# Binding the strand surface of a viral cupin protein

The binder covers a surface of β-strands where aromatic and aliphatic side chains are bordered by charged ones. This surface belongs to a putative cupin domain-containing protein from a viral metagenome, and the sequence shown may be just one domain of it.

Target: MKFEKIHEDNRGEIYLVLDALREGRELTLFTTRNGYARGGCIHRKSGESCVVIKGEIKYWIGDNTPIIMSRGDTCYIEAGVPHYFVALTDETVVMEWGALPEEKKEKYPPSRFIVDIINKRRSGIR

The starting design is a three-helix minibinder of 73 residues: GDDEEVDRLADELVEVLRETKRRFLGPSAVDEEELRSIARSFARARDDPDAARLLSILREFFDEARAALRARQ

The predicted pose of the binder on its target:
Amino acid sequence: MKFEKIHEDNRGEIYLVLDALREGRELTLFTTRNGYARGGCIHRKSGESCVVIKGEIKYWIGDNTPIIMSRGDTCYIEAGVPHYFVALTDETVVMEWGALPEEKKEKYPPSRFIVDIINKRRSGIR
Amino acid sequence: GDDEEVDRLADELVEVLRETKRRFLGPSAVDEEELRSIARSFARARDDPDAARLLSILREFFDEARAALRARQ
Repeated sequence: MKFEKIHEDNRGEIYLVLDALREGRELTLFTTRNGYARGGCIHRKSGESCVVIKGEIKYWIGDNTPIIMSRGDTCYIEAGVPHYFVALTDETVVMEWGALPEEKKEKYPPSRFIVDIINKRRSGIR
Repeated sequence: GDDEEVDRLADELVEVLRETKRRFLGPSAVDEEELRSIARSFARARDDPDAARLLSILREFFDEARAALRARQ
């Protein structure tokens, strides 16, 4: 296991926390500033769990009504279900685990398009 | 010195991580040696300002989760 910052941008940081699970599953931490979005992803063969460590998010999971998640709230995202969230507070910290590493890079274009629009508008880039 | 403080912090974090792991990851997902390795990695990251802020947030969360679990007893 190691604690490694694997990405940083104007939204915040992504930390790889654990890669020691025998099935190659990772634990990651995302920091996200108010108004920015993360995700727009789909994991076709694996599910993913998340918990809000700090702050609040609004999470769009599949076609369900989006949910507000506060500190300590958890959710599970079934395999094949596209998902993205928006940070509602300064600062948010979300922990995620369970998805296969090779599936974490696959984008789901309709949701990813929404994420990109949200982030461009929040950063002031059109 | 610093290694002694890291070990002291890591010992505290192991207990918090163990209880939080049981809540989120299940009873057999990560063994004790891995928990201790994780805890030391967190403790050593305290010198990076961004990591230090994140660690402070995680410690607060883990401490509150532990307190909440004990209050249910």

All structures and binding outcomes here are computed predictions, and none comes from an experiment. Each step mutates the parent, meaning the best binder so far, and is compared with it. Mutations always refer to binder residues.

## The charged rim and neighbouring strands

Step 1 combines Ala29Val, at a loop position that grazes target Leu21, with Glu64Asn, which replaces a helix 3 glutamate salt-bridged to target Arg71. For this pair, predicted binding to the target is about steady. Val29 makes a backbone hydrogen bond to target Arg22, and Asn64 rests against Arg71 without the charge pairing, so gain and loss may cancel. The parent stays.

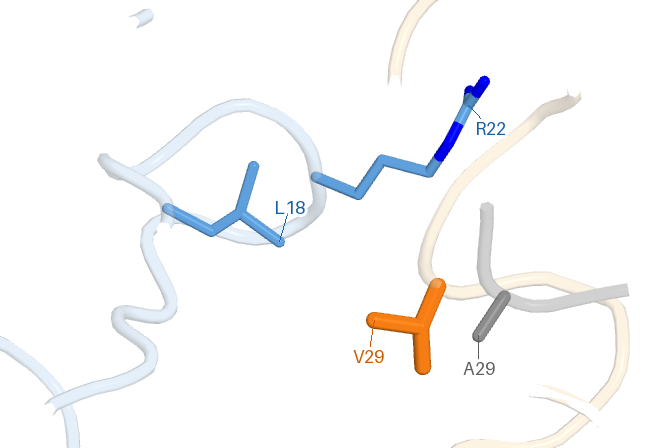
Ala29Val near target Leu18 and Arg22, with the old side chain in gray, the new one in orange and target residues in blue. Throughout, dashed lines are the polar contacts of just the one model drawn; some don't hold up in repeat predictions, and the text doesn't count them.

Step 2 makes Asp3Ser in helix 1, where there is no lasting target contact, and Ile57Glu in helix 3, where isoleucine lies against target Lys54 and Val93. Bottom line on these mutations: poorer predicted binding. The variant cannot be placed reliably on the target, perhaps because a carboxylate is a poor partner for nonpolar Val93.

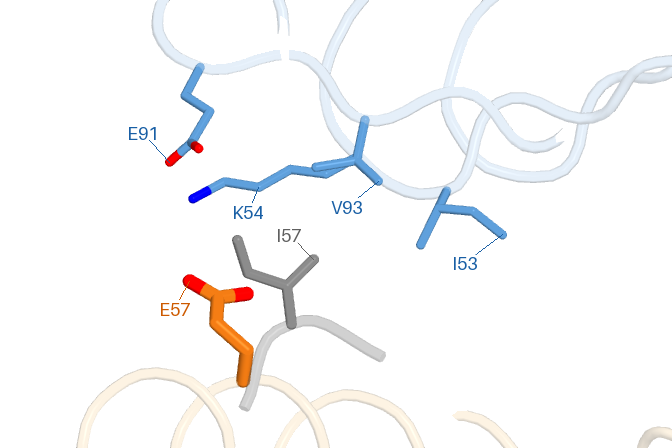
Ile57Glu overlaid on the parent's pose, with target Ile53, Lys54, Glu91 and Val93.

Step 3 pairs Lys21Glu, at a helix 1 position with no regular partner, with Ala51Lys, at a loop position touching target Phe3. Assuming the binder acquires both, the complex is expected to be more stable. Lys51 hydrogen-bonds to the backbone of Phe3, while Glu21 remains unengaged. The new bond may outweigh a like-charge approach that appears between binder Arg53 and target Lys54, though neither mutation is tested alone. Both are carried forward.

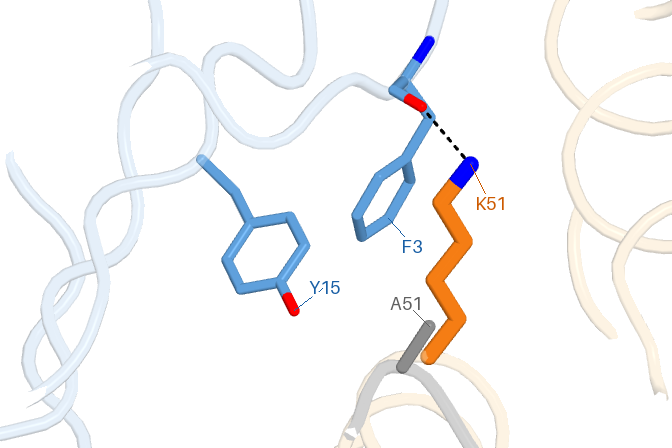
Ala51Lys beside target Phe3 and Tyr15.

## The hydrophobic face and its borders

Step 4 changes two aromatics through Phe24Ile and Phe61Ala. Binder Phe24, in helix 1, meets target Val51 and Trp97, while Phe61, in helix 3, covers target Ile53, Arg71 and Gly72. For this variant, modelled binding is far lower, with no dependable pose. Losing two broad rings probably leaves hydrophobic surface uncovered, but their shares cannot be separated.

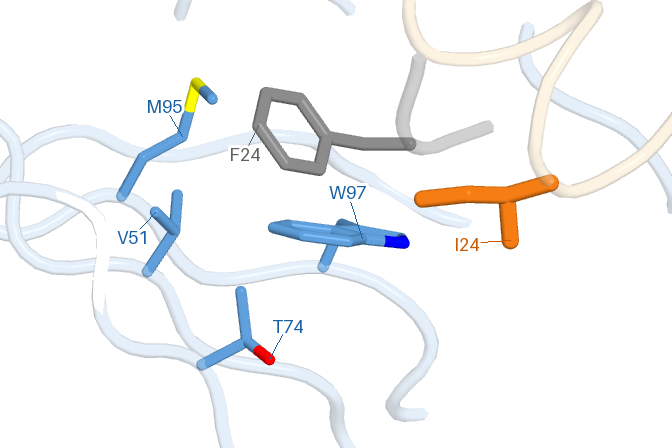
Phe24Ile on the parent's pose, with target Val51, Thr74, Met95 and Trp97.

Step 5 brings Leu17Ile in helix 1 and Glu60Arg in helix 3, whose original residues only brush target Val17 and Arg71, respectively. Bottom line on the pair: poorer computed binding. The pose is uncertain, but the new arginine could repel Arg71, and β-branched isoleucine may fit the helix less well.

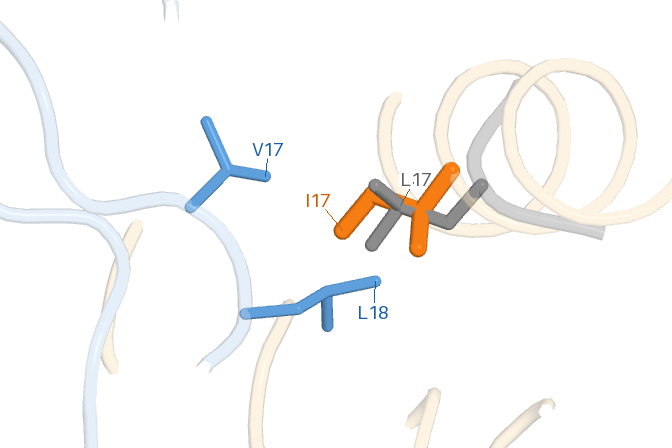
Leu17Ile on the parent's pose, near target Val17 and Leu18.

Step 6 joins Asp50Asn to Ile57Gly. The binder's loop aspartate pairs with target Lys5 but also lies near target Glu8 and Glu13, and the isoleucine contacts target Lys54 and Val93. With both mutations, the complex is predicted to be much less stable and has no clear arrangement. Glycine removes a nonpolar side chain and tends to loosen helices, so it may add to the cost of losing the salt bridge.

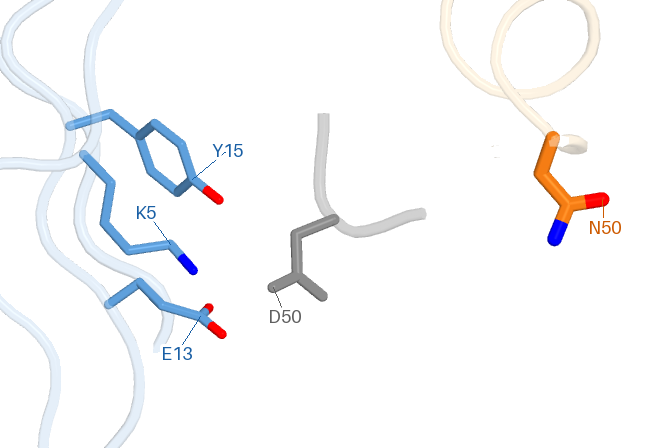
Asp50Asn on the parent's pose, with target Lys5, Glu13 and Tyr15.

Step 7 introduces Ser41Leu in helix 2, where serine skims target Lys2, and Phe61Arg, replacing the ring over target Ile53, Arg71 and Gly72. For these mutations, predicted binding is lower. No trustworthy pose emerges, although trading aromatic packing for a positive charge beside Arg71 is a plausible cause.

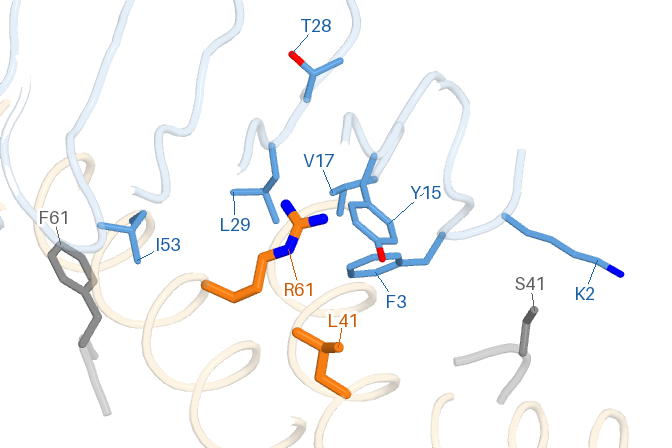
Phe61Arg and Ser41Leu on the parent's pose, with target residues including Lys2, Phe3, Val17 and Ile53.

Step 8 makes Phe42Asp in helix 2 and Leu58Asn in helix 3. The phenylalanine sits against target Phe3, and the leucine against target Leu29 and Ile53. Bottom line: much poorer predicted binding, with the pose unresolved. Polar groups probably pay heavily for shedding water against these nonpolar side chains.

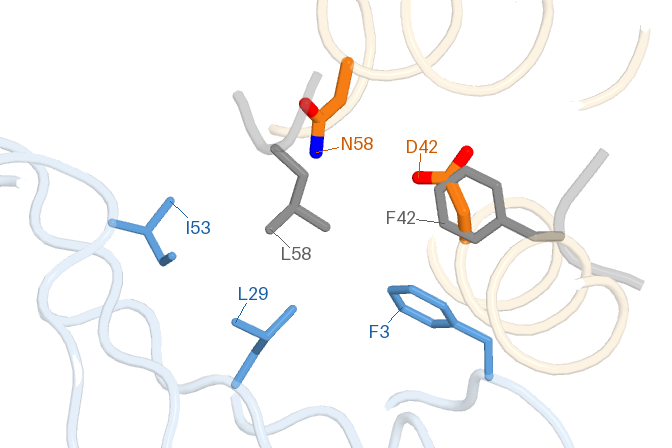
Leu58Asn and Phe42Asp on the parent's pose, with target Phe3, Leu29 and Ile53.

Step 9 tries Lys51Arg and Glu60His, altering the lysine bonded to the backbone of target Phe3 and the glutamate that grazes target Arg71. Assuming the binder takes both, the modelled complex will be less stable. Its geometry is uncertain. The bulkier arginine may not reproduce the lysine's bond, or losing a negative charge near Arg71 may matter.

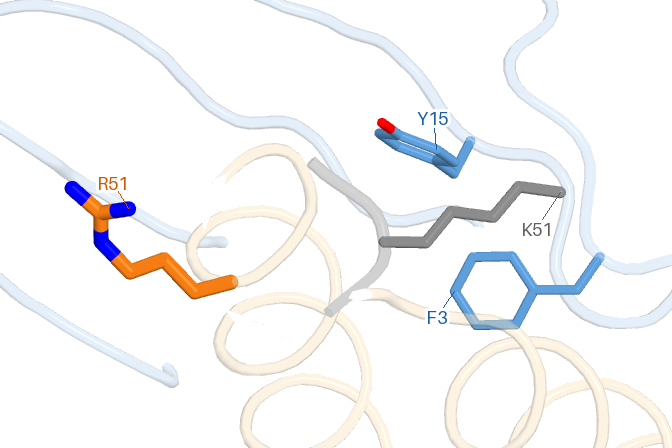
Lys51Arg on the parent's pose, beside target Phe3 and Tyr15.

Step 10 combines Leu13Arg, at a helix 1 leucine touching target Phe3 in this parent, with Phe61Asn, over target Ile53, Arg71 and Gly72. For this combination, computed binding is far lower, and the binder finds no definite position. Both mutations make a nonpolar contact polar, so either could be responsible.

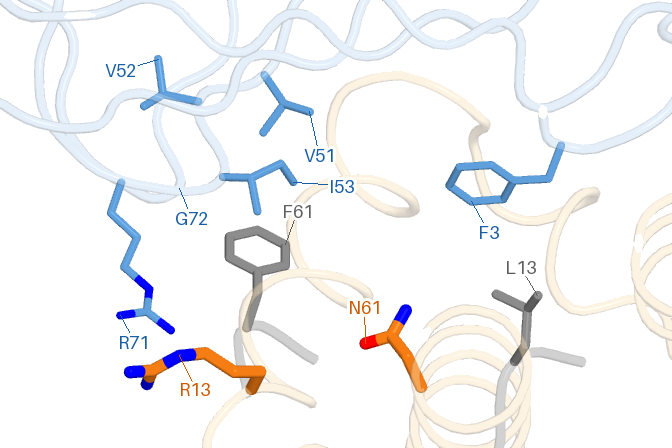
Phe61Asn and Leu13Arg on the parent's pose, with target residues including Phe3, Ile53 and Arg71.

## The patches around target Trp97 and Phe3

Step 11 makes Leu25Phe, at a loop leucine touching target Leu21 and Trp97, and Ser41Val, at the serine skimming target Lys2. Bottom line on the two: greatly improved predicted binding. Phe25 lies against target Thr74 and Trp97, and Val41 against target Phe3 and Val17. The pose shifts, so that binder Ala29 and Glu34 hydrogen-bond to target Arg22 and Glu34 also meets target Leu21. Binder Phe24 leaves Trp97, and binder Asp50 loses both its bridge to target Lys5 and its closeness to target Glu13. Fuller nonpolar coverage of both patches may explain the gain, and this variant becomes the parent.

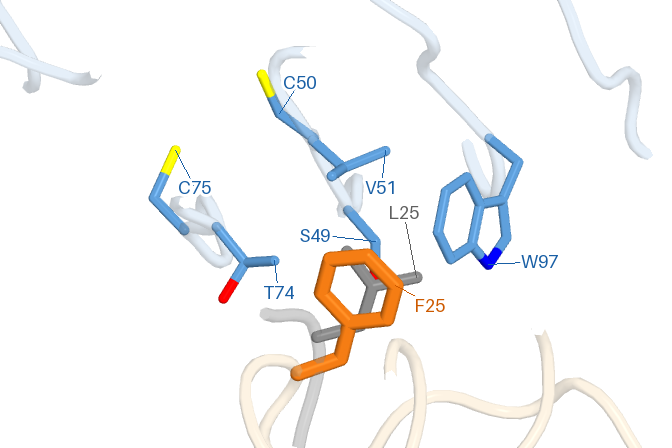
Leu25Phe with the old binder overlaid on the new pose, near target residues including Val51, Thr74 and Trp97.

Step 12 pairs Val41Leu, at the contact with target Phe3 and Val17, with Phe61Arg, where the ring now meets target Val51, Ile53 and Arg71. Should the binder acquire both, the complex is expected to be far less stable. No pose is reliable. Repulsion from Arg71 is again plausible, and because Leu41 has appeared only alongside Arg61, its own effect is unknown.

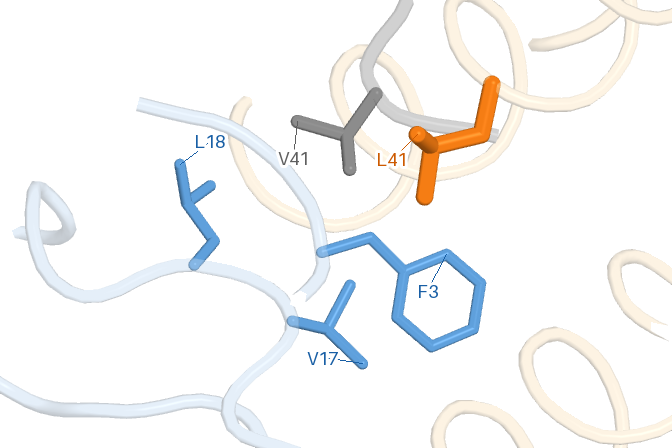
Val41Leu on the parent's pose, with target Phe3, Val17 and Leu18.

Step 13 introduces Phe42Val and Leu54Tyr. Binder Phe42 now spans target Phe3, Val17 and Met95, while Leu54 in helix 3 touches target Phe3, Tyr15 and Val93. For this pair, predicted binding is much lower and the placement unclear. Valine may leave a gap, while tyrosine may crowd its neighbours.

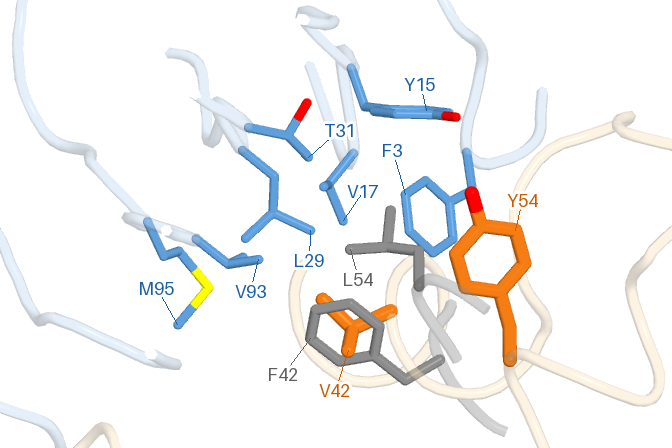
Leu54Tyr and Phe42Val on the parent's pose, with target residues including Phe3, Tyr15, Val93 and Met95.

Step 14 makes Leu13Ile, at a position now lacking persistent target contact, and Leu55Met, at a helix 3 contact with target Phe3. Bottom line on these mutations: improved modelled binding. Met55 keeps that contact and Ile13 adds none, while binder Phe24 gains target Ser49, Cys50 and Trp97. Subtle repacking is possible, but contacts at the mutated sites do not explain the result. Both mutations are kept.

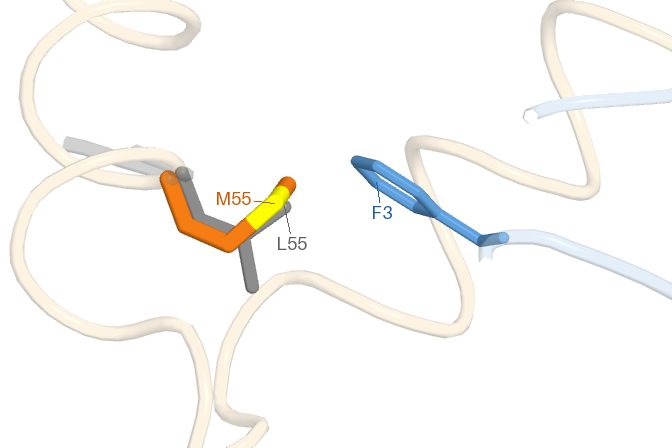
Leu55Met beside target Phe3.

## The flanking charges and the end of helix 1

Step 15 combines Asp31Leu in a binder loop with Glu60Lys. The two acidic residues lightly touch target Arg22 and Arg71, respectively. Assuming both are replaced, the predicted complex will be far less stable. It has no settled pose. Even glancing acids may usefully complement these arginines, whereas lysine would bring a like charge.

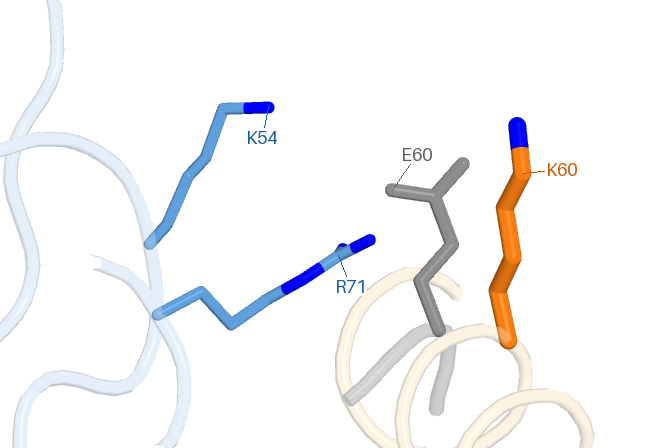
Glu60Lys on the parent's pose, with target Lys54 and Arg71.

Step 16 makes Phe24Ala and Val41Lys. The phenylalanine covers target Ser49, Cys50, Val51, Thr74 and Trp97, and the valine meets target Lys2 and Phe3. For this variant, computed binding is far lower, without a credible pose. The cause could be the missing ring, a positive charge placed by Lys2 and Phe3, or both.

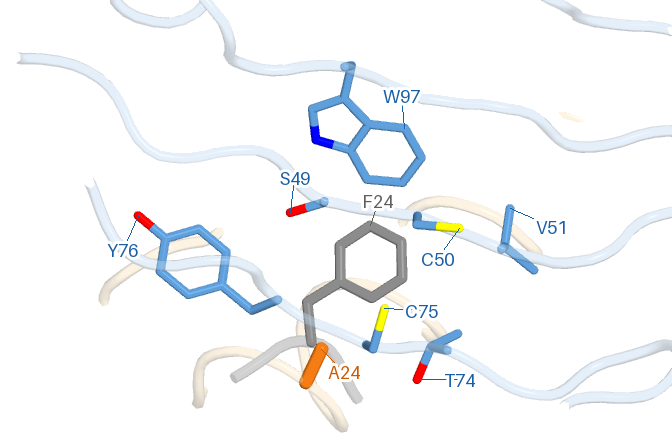
Phe24Ala on the parent's pose, with target residues including Ser49, Val51, Thr74 and Trp97.

Step 17 pairs Phe24Ala, removing the same ring, with Arg53Ser in helix 3. That arginine bridges to target Glu91 but also sits close to target Lys54. Bottom line on this pairing: improved predicted binding, and both mutations are kept. Ala24 still touches target Trp97, and Ser53 only brushes Glu91. Binder Glu21 now hydrogen-bonds to Trp97, and binder Arg23 to the backbone of target Gly72. Alanine may let helix 1 settle closer while serine relieves repulsion. The result also points to Val41Lys as the likelier liability in step 16.

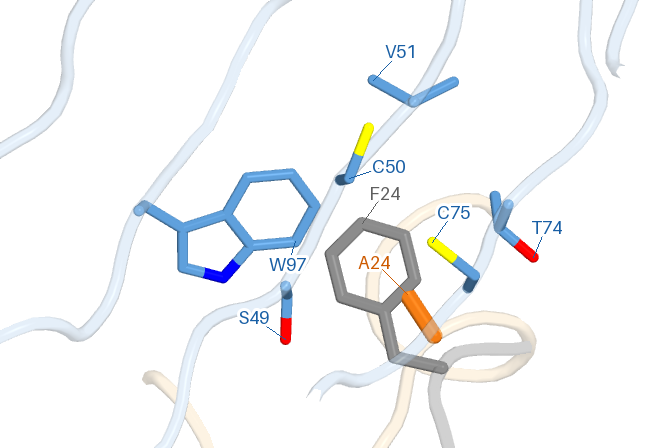
Phe24Ala with target Ser49, Cys50, Val51, Thr74, Cys75 and Trp97.

## The whole interface

The step 17 design is the best overall, with far better predicted binding than the start. It carries Leu13Ile, Lys21Glu, Phe24Ala, Leu25Phe, Ser41Val, Ala51Lys, Arg53Ser and Leu55Met.

Final design: GDDEEVDRLADEIVEVLRETERRAFGPSAVDEEELRSIARVFARARDDPDKASLMSILREFFDEARAALRARQ

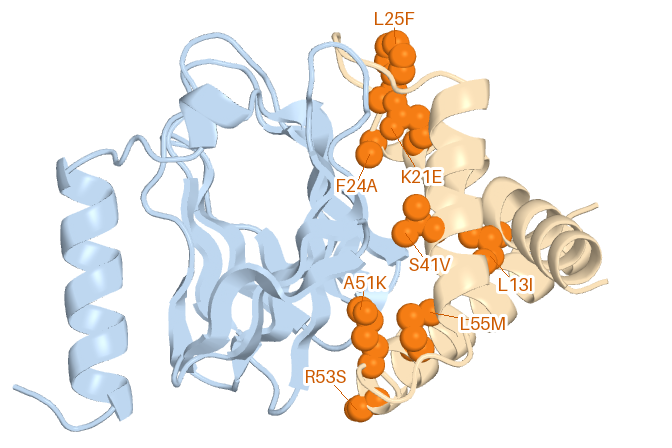
The final complex, with the target in pale blue, the binder in pale orange and side chains that differ from the start as orange spheres.

The predictions favor a nonpolar centre, although paired mutations leave individual roles inferred. Binder Val41, Phe42, Ala45, Leu54 and Met55 surround target Phe3, and binder Lys51 bonds to its backbone. Aliphatic Ile57 and Leu58 cover target Val93 and Leu29, while aromatic Phe61 covers target Val51 and Ile53. Near target Trp97, a small residue can suffice at binder position 24, with Glu21 and Arg23 supplying hydrogen bonds. Binder Phe25 arrives with a large predicted gain but is not among the final design's main contacts.

At the rim, the predictions favor acids facing the target's arginines: binder Asp31 and Glu34 at Arg22, and binder Glu60 and Glu64 at Arg71. They argue against charged or polar replacements at binder positions 41, 42, 57, 58 and 61, against removing the rings at 42 and 61 or the side chain at 57, and against positive charge beside target Arg71.